User: The target is Lipocalin-like domain-containing protein, from Parabacteroides.

Target sequence: MFGKWQLQKVEASGNVQNVDTVYFNFEHSLFMYQVYVTEIDSFRHQYGYNTLEGEKTLLLELENDPRPISKFLPYTDWNSSKQTYTIDKLESKQLILSREGKTYTFRKF

Starting nanobody, numbered sequentially: QVQLVESGGGLVQAGGSLRLSCAASERIDRFNSMGWFRQAPGKEREFVAAISIIFGDIDYADSVKGRFTISRDNNKNTISLQMNSLKPEDTAVYYCAAGYLSNDLSIEEEYAHWGQGTQVTVSS

Backbone model:
């Protein structure tokens, strides 16, 4: 899973949202959520950790330090500092995550 | 510089249907969220429906759930609101809004751009 992954699309109930502003970054236990914010023509990011539980459960957590997550979460679809995904596919160039009826397709960046 | 223009408002009898459209001057995939709010005379503006452009989450006010459907057209710079089983209490000016935040879609203050509104009148 190591490296930078760009979100390409989110699918739910037959609807597809094409996306190119969201990045998940993985290095060992480190996780970084990164978003390009068009309003300010700049990136925002938040660091945290990733944990693999069992074979296919990915737990992501964002840290509230040194920057408050309350300033970052509004750019995401997260309601808290933690989110759990199922790994549906992990290949050299493609990562597919799912949760709560949504499917997230990433490409290696 | 962003402009939002609503269309599709009008007069309809109770039980009828209308479809509102909101055209953006830019591609809507530059926004994180878009939605609809409404304001009846003498009342505060209230949330109706919204969609996360990035993540696809959809939220509806309880008063319209099951009757209204928000959608986006990937081939156009538009979102739409299909309004079925209309009631006199749905009478309001309907506003399109767009913003750069994507969680908690119902918060009016989180929207940066607003249209001028379109009147919907539902007669009994």
């Amino acid at each position: 899973m190591f490296g930078k992954w760009q979100l390409q699309k989110v699918e739910a109930s037959g609807n597809v949202q094409n996306v190119d502003t969201v990045y998940f970054n993985f290095e060992h236990s480190l996780f970084m959520y990164q978003v390009y914010v068009t309003e300010i023509d700049s990136f925002r990011h938040q660091y945290g950790y990733n944990t693999l539980e069992g074979e296919k459960t990915l737990l992501l957590e964002l840290e509230n330090d040194p920057r408050p997550i309350s300033k970052f979460l509004p750019y995401t679809d997260w309601n808290s500092s933690k989110q759990t995904y199922t790994i549906d596919k992990l290949e050299s160039k493609q990562l597919i995550l799912s949760r709560e009826g949504k499917t997230y397709t990433f490409r290696k960046f | 510089q962003v402009q939002l223009v609503e269309s599709g408002g009008g007069l309809v009898q109770a039980g009828g249907s209308l479809r509102l459209s909101c055209a953006a001057s830019e591609r809507i995939d530059r926004f994180n969220s878009m939605g609809w709010f409404r304001q009846a005379p003498g009342k505060e503006r209230e949330f109706v429906a919204a969609i996360s452009i990035i993540f696809g989450d959809i939220d509806y006010a309880d008063s319209v759930k099951g009757r209204f459907t928000i959608s986006r057209d990937n081939n156009k710079n538009t979102i739409s609101l299909q309004m079925n089983s209309l009631k006199p209490e749905d009478t309001a000016v309907y506003y399109c809004a767009a913003g750069y935040l994507s969680n908690d879609l119902s918060i009016e203050e989180e929207y940066a751009h607003w249209g001028q509104g379109t009147q919907v009148t539902v007669s009994s």

Model: All the structures and binding changes that follow are computational predictions rather than measurements.

User: What does the replacement A112D do in the nanobody's CDR3?

Model: Predicted affinity falls against the starting design, our initial reference. Ala112 has no lasting contact with the target, yet with Asp there the model cannot place the nanobody reliably. No lost contact explains this, though the added charge might disturb the loop.

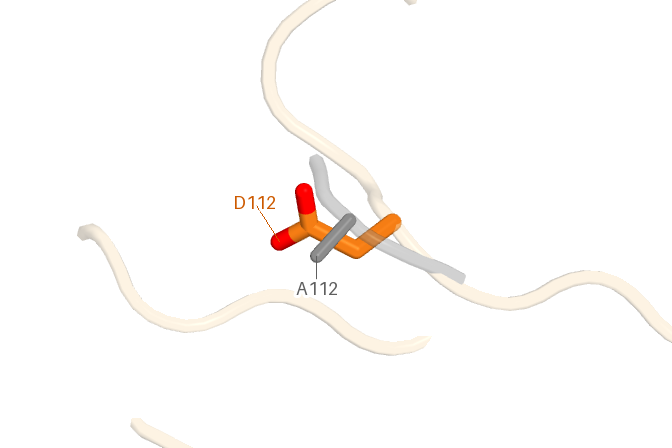
A112D, with no target residue near enough to draw; in the close-ups, old side chains are gray, new ones orange and target residues blue. Throughout, dashed lines are the polar contacts of just the one model drawn; some don't hold up in repeat predictions, and the text doesn't count them.

User: What about G56Y/L101W/S102N?

Model: This variant is predicted to bind worse, and its position on the target is uncertain. In the reference, Gly56 in CDR2 only grazes the target's Gln17. In CDR3, Leu101 rests against the target's Pro74 and Tyr75, while Ser102 hydrogen-bonds to the backbone from Pro74 to Thr76. Three larger side chains could crowd the interface, but none can be blamed individually.

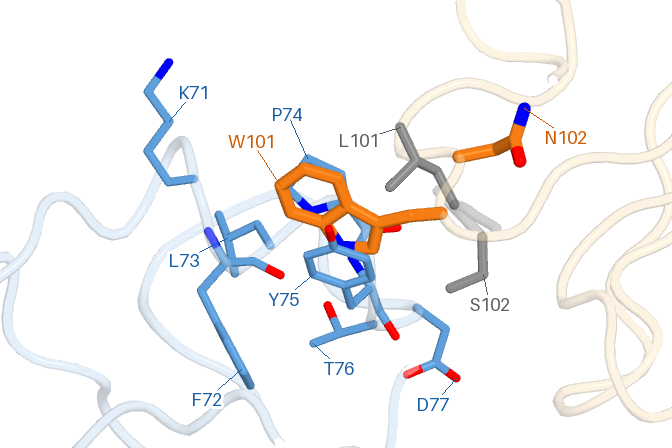
L101W and S102N, with the variant laid onto the reference pose, beside target residues Lys71 to Asp77.

User: And G56L alone?

Model: Predicted affinity rises sharply, and this becomes the reference. Where glycine offers no side chain, Leu56 lies across the target's Val10, Glu11, Ala12, Asn15 and Gln17. It probably fills vacant space on these strands, burying nonpolar surface. The gain comes despite the loss of a backbone hydrogen bond between the binder's Arg30 and the target's Thr38.

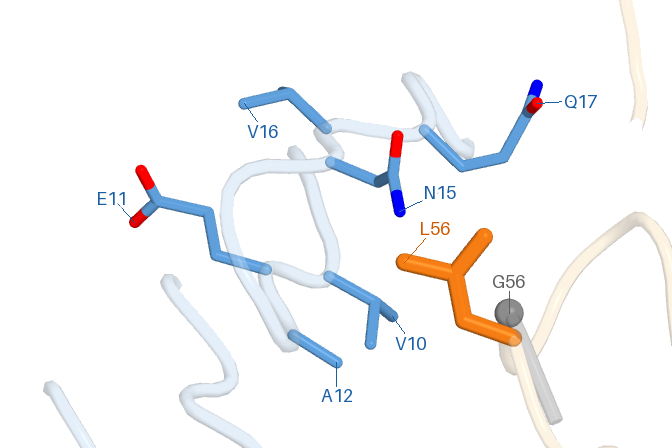
G56L among target residues Val10, Glu11, Ala12, Asn15, Val16 and Gln17.

User: How does L101K in CDR3 fare?

Model: It is predicted to bind better, so Lys101 joins Leu56 in the reference. Like leucine, the lysine sits against the target's Pro74 and Tyr75, so the contacts do not explain the gain. Its long hydrocarbon stem may preserve the packing while the charged tip stays comfortably in water.

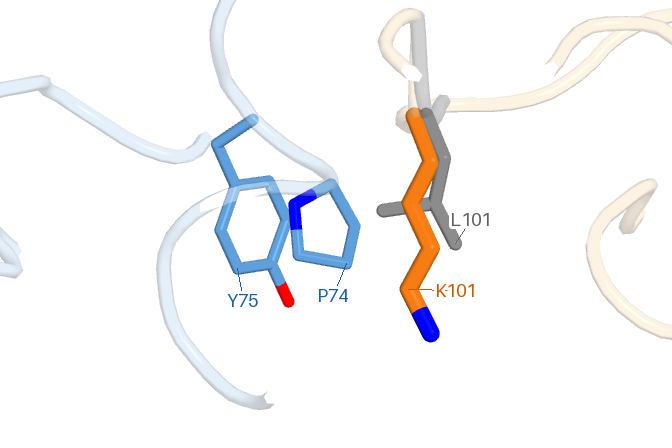
L101K beside the target's Pro74 and Tyr75.

User: What happens next door with S102A?

Model: Predicted affinity falls. The binder's Ala102 keeps the main-chain hydrogen bond with the target's Pro74, which needs no particular side chain. Removing the serine hydroxyl, however, removes a bond to the backbone of the target's Thr76, the likely cost. Serine stays in the reference.

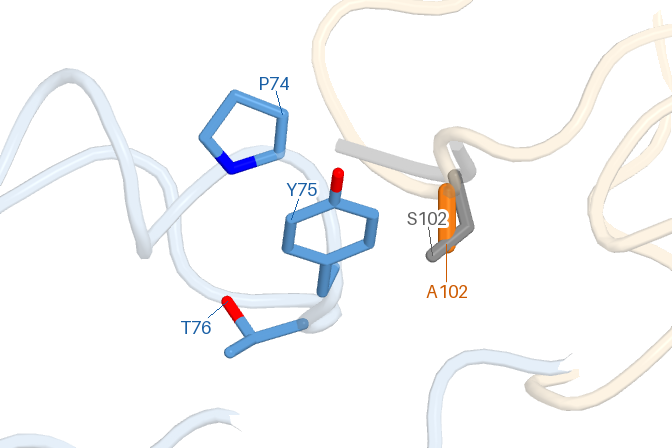
S102A with the target's Pro74, Tyr75 and Thr76.

User: What does D57S do in CDR2?

Model: The design is predicted to bind worse. The binder's Asp57 forms a salt bridge with the target's Lys102, but also lies near the like-charged Asp77. Serine removes that repulsion and still hydrogen-bonds to the lysine. The result suggests that the salt bridge is worth more than relief from the neighboring charge.

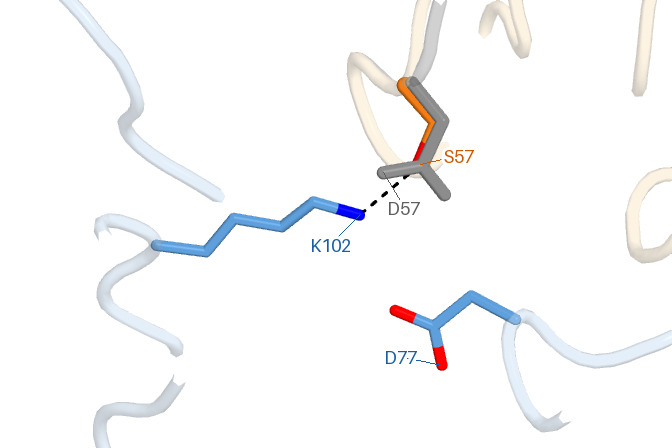
D57S with the target's Asp77 and Lys102.

User: And Y100I, in CDR3?

Model: Predicted affinity drops. Isoleucine leans on the target's Glu39, as the tyrosine does, and the binder's His113 gains packing and a hydrogen bond with that glutamate. Meanwhile, the binder's Asn103 loses its main-chain bond with the target's Thr76. The replacement may shift the loop, giving up more at one end than it gains at the other.

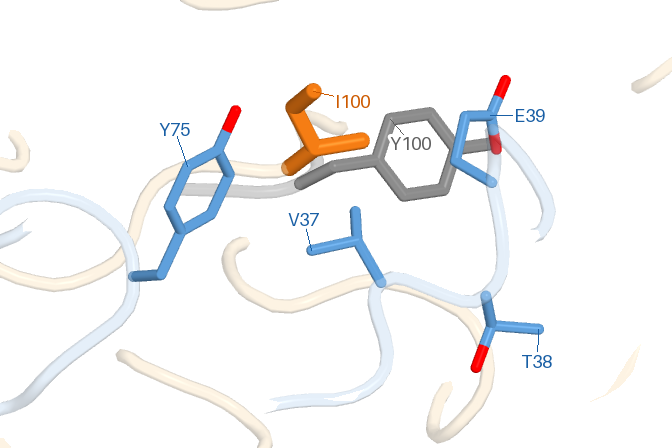
Y100I near the target's Val37, Thr38, Glu39 and Tyr75.

User: What comes of combining I54M/Y100N/N103V?

Model: Predicted affinity falls steeply. In CDR2, Met54 makes firmer contact with the target's Val19 than isoleucine does, and in CDR3 Asn100 still meets the target's Glu39. The binder's Asn103 normally packs against the target's Leu73 and Pro74 and hydrogen-bonds to the backbone of Pro74, Thr76 and Trp78. Val103 trades all that for contact with the target's Asp77.

The binder's Lys101 also loses Tyr75, and its Ser102 loses the bond to Thr76. This loosening of CDR3 is a plausible cause, though the round does not separate the three replacements.

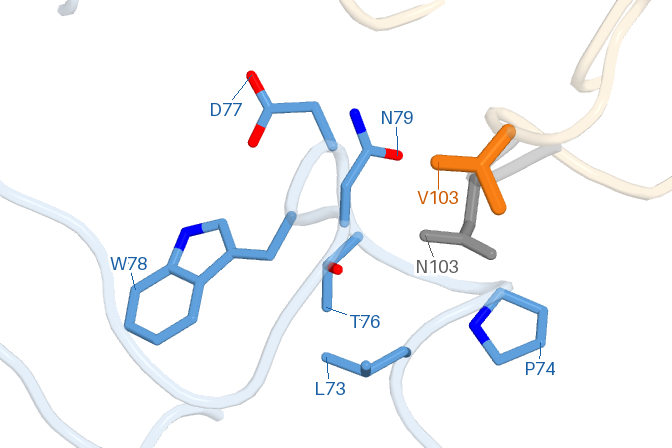
N103V with the target's Leu73, Pro74 and Thr76 to Asn79.

User: How does Y100L compare with the reference?

Model: It is predicted to bind worse. Leu100 still touches the target's Glu39, and the contacts offer no clear explanation. Leucine and isoleucine are both purely nonpolar, which may make them poor neighbors for an acidic side chain.

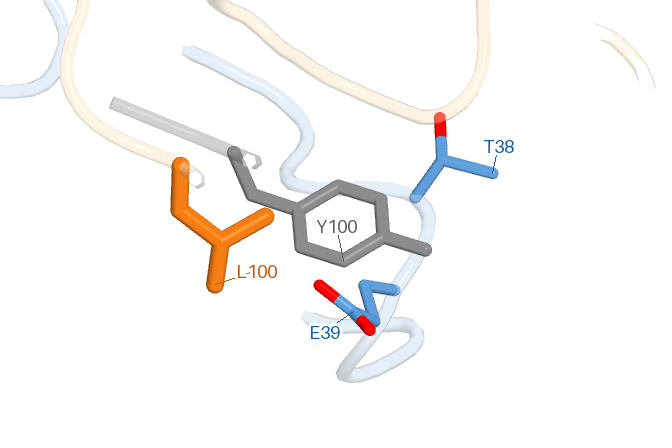
Y100L beside the target's Thr38 and Glu39.

User: What about D57I?

Model: Here predicted affinity falls a long way. Ile57 presses against the target's Asp77 and has no bond to the target's Lys102. Serine at least offers that lysine a hydrogen bond, whereas isoleucine puts a hydrocarbon beside two charges and satisfies neither, which probably explains the larger loss.

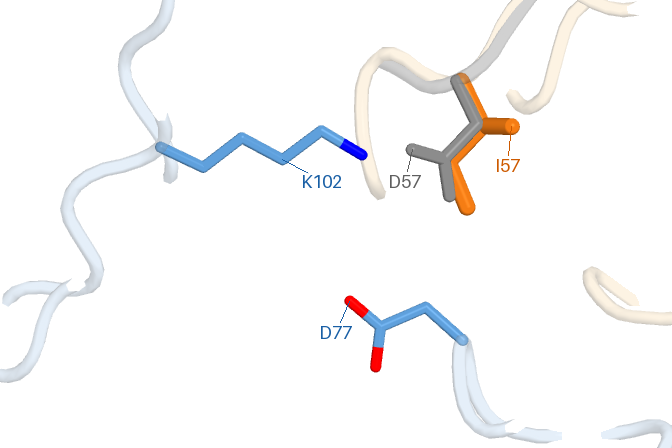
D57I with the target's Asp77 and Lys102.

User: What does I54A do in CDR2?

Model: The variant is predicted to bind worse. Both isoleucine and alanine only brush the target's Val10, Gln17 and Val19, so direct contacts say little. Farther off, the binder's Asn103 loses its main-chain bond with the target's Pro74. The larger side chain may help set how the nanobody sits.

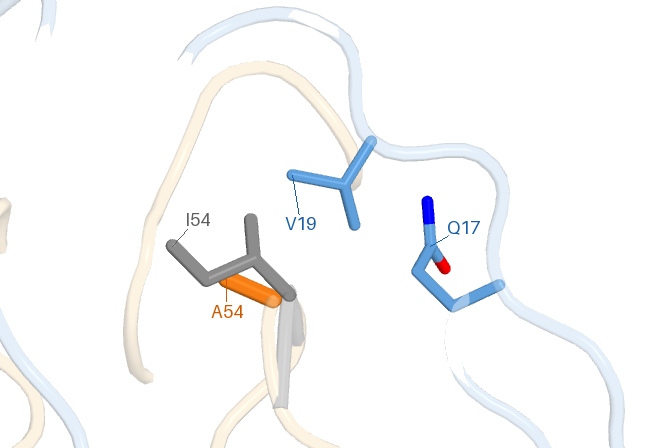
I54A near the target's Gln17 and Val19.

User: And its neighbor, F55L?

Model: Predicted affinity drops sharply, and no dependable binding arrangement emerges. In the reference, Phe55 nestles against the target's Val22, Thr76 and Asp77 and makes a backbone hydrogen bond with the target's Lys102. Leucine is also hydrophobic, so the site seems to need something more specific, perhaps the size and flatness of the ring.

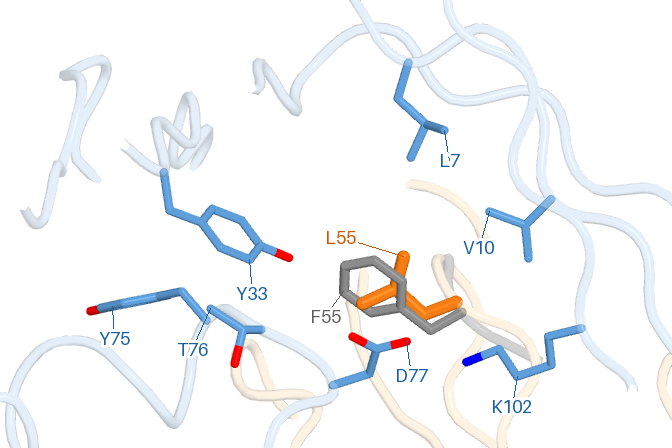
F55L among the target's Leu7, Val10, Tyr33, Tyr75, Thr76, Asp77 and Lys102.

User: How does L56I/Y100I/N103Y turn out?

Model: It is predicted to bind much worse, with no trustworthy placement on the target. The replacements alter Leu56 on the target's strands, Tyr100 beside Glu39, and Asn103 with its backbone bonds. Y100I alone costs less, so the other two probably contribute. Isoleucine branches closer to the backbone than leucine, and tyrosine is much bulkier than asparagine, but their effects cannot be told apart here.

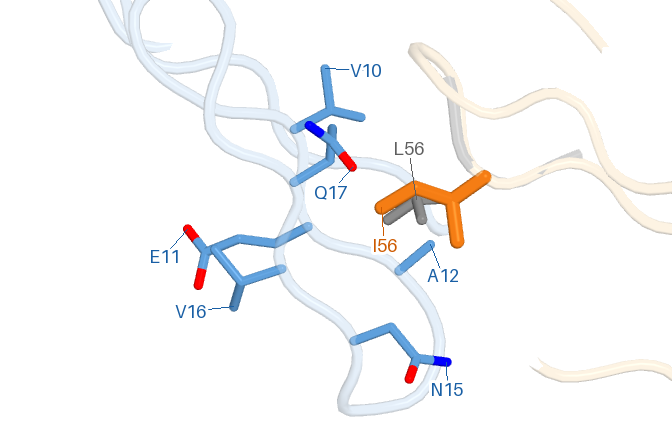
L56I with the target's Val10 to Ala12 and Asn15 to Gln17.

User: What happens with D57N?

Model: Predicted affinity falls. Asparagine has nearly the shape of aspartate but no charge, so the salt bridge to the target's Lys102 becomes an ordinary hydrogen bond. Together with the serine and isoleucine results, this points to the negative charge as what matters at binder position 57, even with the target's Asp77 nearby.

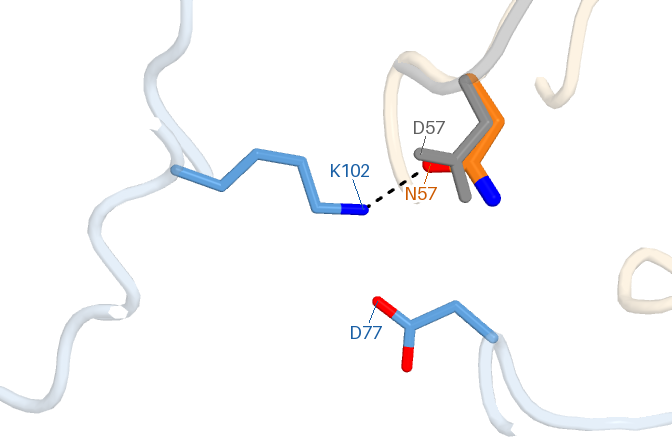
D57N with the target's Asp77 and Lys102.

User: And N103F on its own?

Model: The nanobody is predicted to bind worse. Phe103 lies against the target's Leu73, Pro74, Trp78 and Asn79 and keeps the main-chain bond with Pro74, but the bonds to Thr76 and Trp78 disappear. Elsewhere, the binder's Arg30 regains its bond to Thr38, and Leu56 reaches the target's Val16. Broader packing apparently cannot make up for hydrogen bonds to this stretch of target backbone.

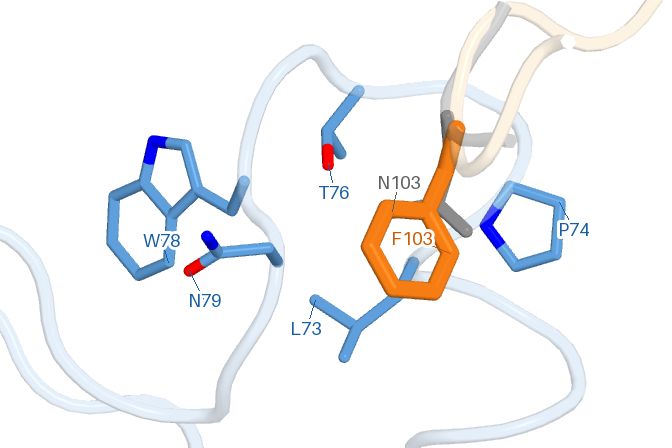
N103F with the target's Leu73, Pro74, Thr76, Trp78 and Asn79.

User: What does F55Q do?

Model: Predicted affinity plunges, and the model settles on no convincing complex. Glutamine puts a flexible, polar side chain where the ring meets the target's Val22, Thr76 and Asp77. Since leucine also gives a large loss, the aromatic ring itself looks important.

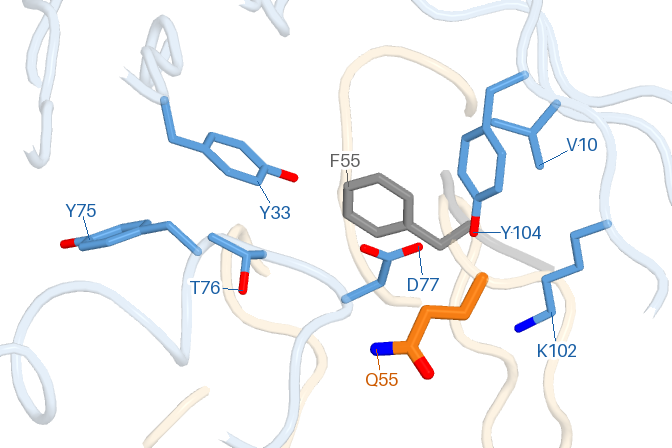
F55Q among the target's Val10, Tyr33, Tyr75, Thr76, Asp77, Lys102 and Tyr104.

User: What about Y100D/S102A/E110H, all in CDR3?

Model: Predicted affinity rises, and all three enter the reference. Asp100 touches the target's Val37 as well as Glu39. His110 rests on the target's Pro74, which the glutamate only skims, and Ala102 keeps its main-chain bond with that proline but loses the bond to Thr76.

The binder's Arg30 gains a salt bridge with Glu39. Its Asn103 gives up packing on Leu73 and a main-chain bond with Thr76, but bonds to the Thr76 backbone in another way and also to the target's Asn79. Since S102A alone is unfavorable, the other replacements may offset it or change its setting, but neither can be credited separately.

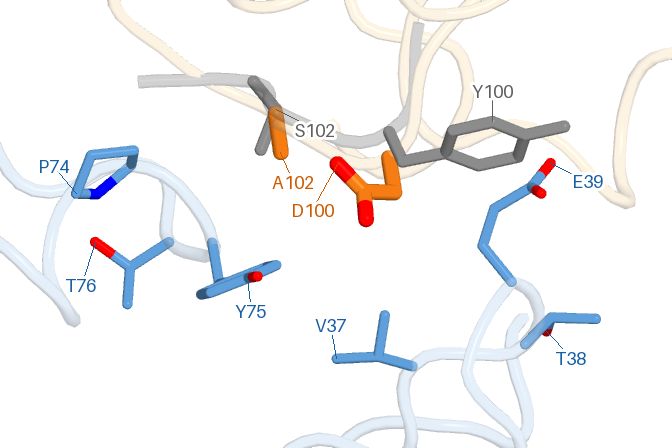
S102A and Y100D with the target's Val37 to Glu39 and Pro74 to Thr76.

User: How does D29H/L56R/A102V fare?

Model: It is predicted to bind far worse, and where it would sit is unclear. In the reference, Asp29 in CDR1 hardly meets the target's Gln17, Leu56 covers the strand patch, now including Val16, and Ala102 bonds to the target's Pro74. Arginine brings a charge to a patch that suits leucine, and valine adds bulk near the target's backbone. Either could be disruptive, and His29 cannot be ruled out.

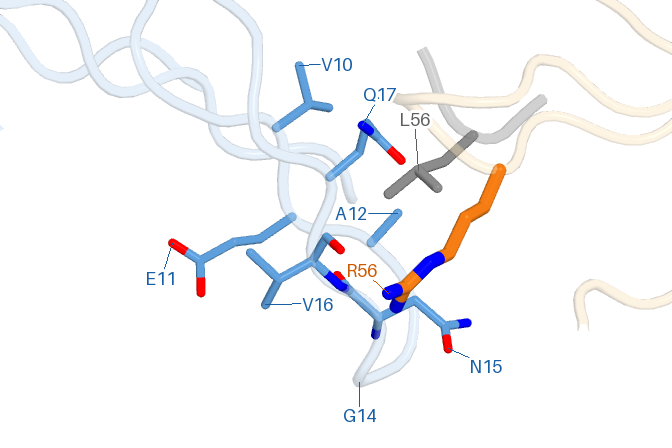
L56R, with the variant laid onto the reference pose, beside the target's Val10 to Ala12 and Gly14 to Gln17.

User: And D104G in CDR3?

Model: Predicted affinity is essentially unchanged, so the reference stands. Asp104 makes only glancing contact with the target's Pro74, and glycine has no persistent contact, so little is at stake locally. The binder's Arg30 loses its salt bridge with the target's Glu39, and Asp100 comes close to that like charge, without a clear net effect.

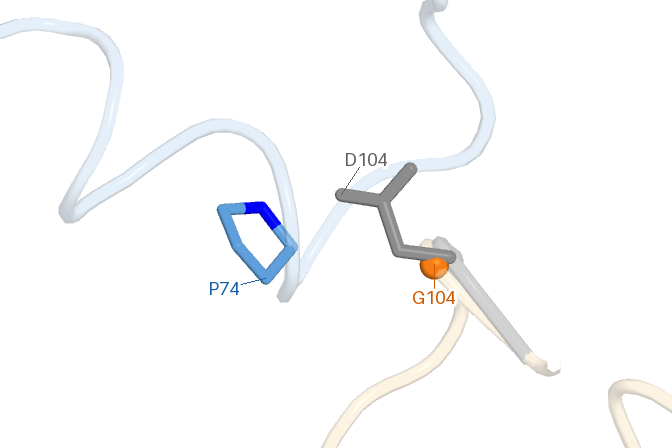
D104G near the target's Pro74.

User: Which design is best overall?

Model: The one carrying G56L/Y100D/L101K/S102A/E110H. It is predicted to bind far better than the starting nanobody, and its interface is modelled with confidence.

Final sequence: QVQLVESGGGLVQAGGSLRLSCAASERIDRFNSMGWFRQAPGKEREFVAAISIIFLDIDYADSVKGRFTISRDNNKNTISLQMNSLKPEDTAVYYCAAGDKANDLSIEEHYAHWGQGTQVTVSS

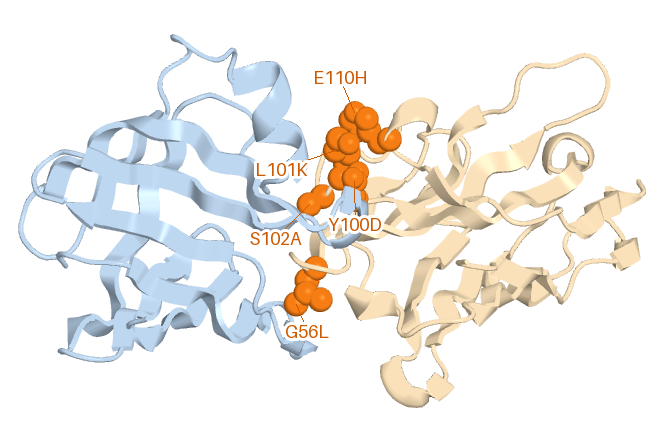
The final complex, with the target in pale blue, the binder in pale orange and side chains that differ from the start as orange spheres.

User: What does this target want from a binder?

Model: The predictions favor three features in CDR2: an aromatic Phe55 against the target's Thr76 and Asp77, Leu56 covering the strands at Val10 to Ala12 and Asn15 to Gln17, and a negative Asp57 paired with the target's Lys102. Beside them, Ile54 is preferred to alanine.

In CDR3, they favor Lys101 along the target's Pro74 and Tyr75, and a compact, polar Asn103 hydrogen-bonding to the target's loop backbone. Asp100, Ala102 and His110 are supported only as a set. The binder's Arg30 and His113 meet the target's Glu39, and its framework Arg72 bonds to Gln17, though none of these three is tested by replacement.

The predictions argue against removing the ring at binder position 55 or the charge at 57, and against placing leucine or isoleucine at 100, phenylalanine at 103 or aspartate at 112. Added nonpolar packing is favored where it fills open space, as at 56, but not where it displaces a salt bridge or hydrogen bonds to the target's backbone.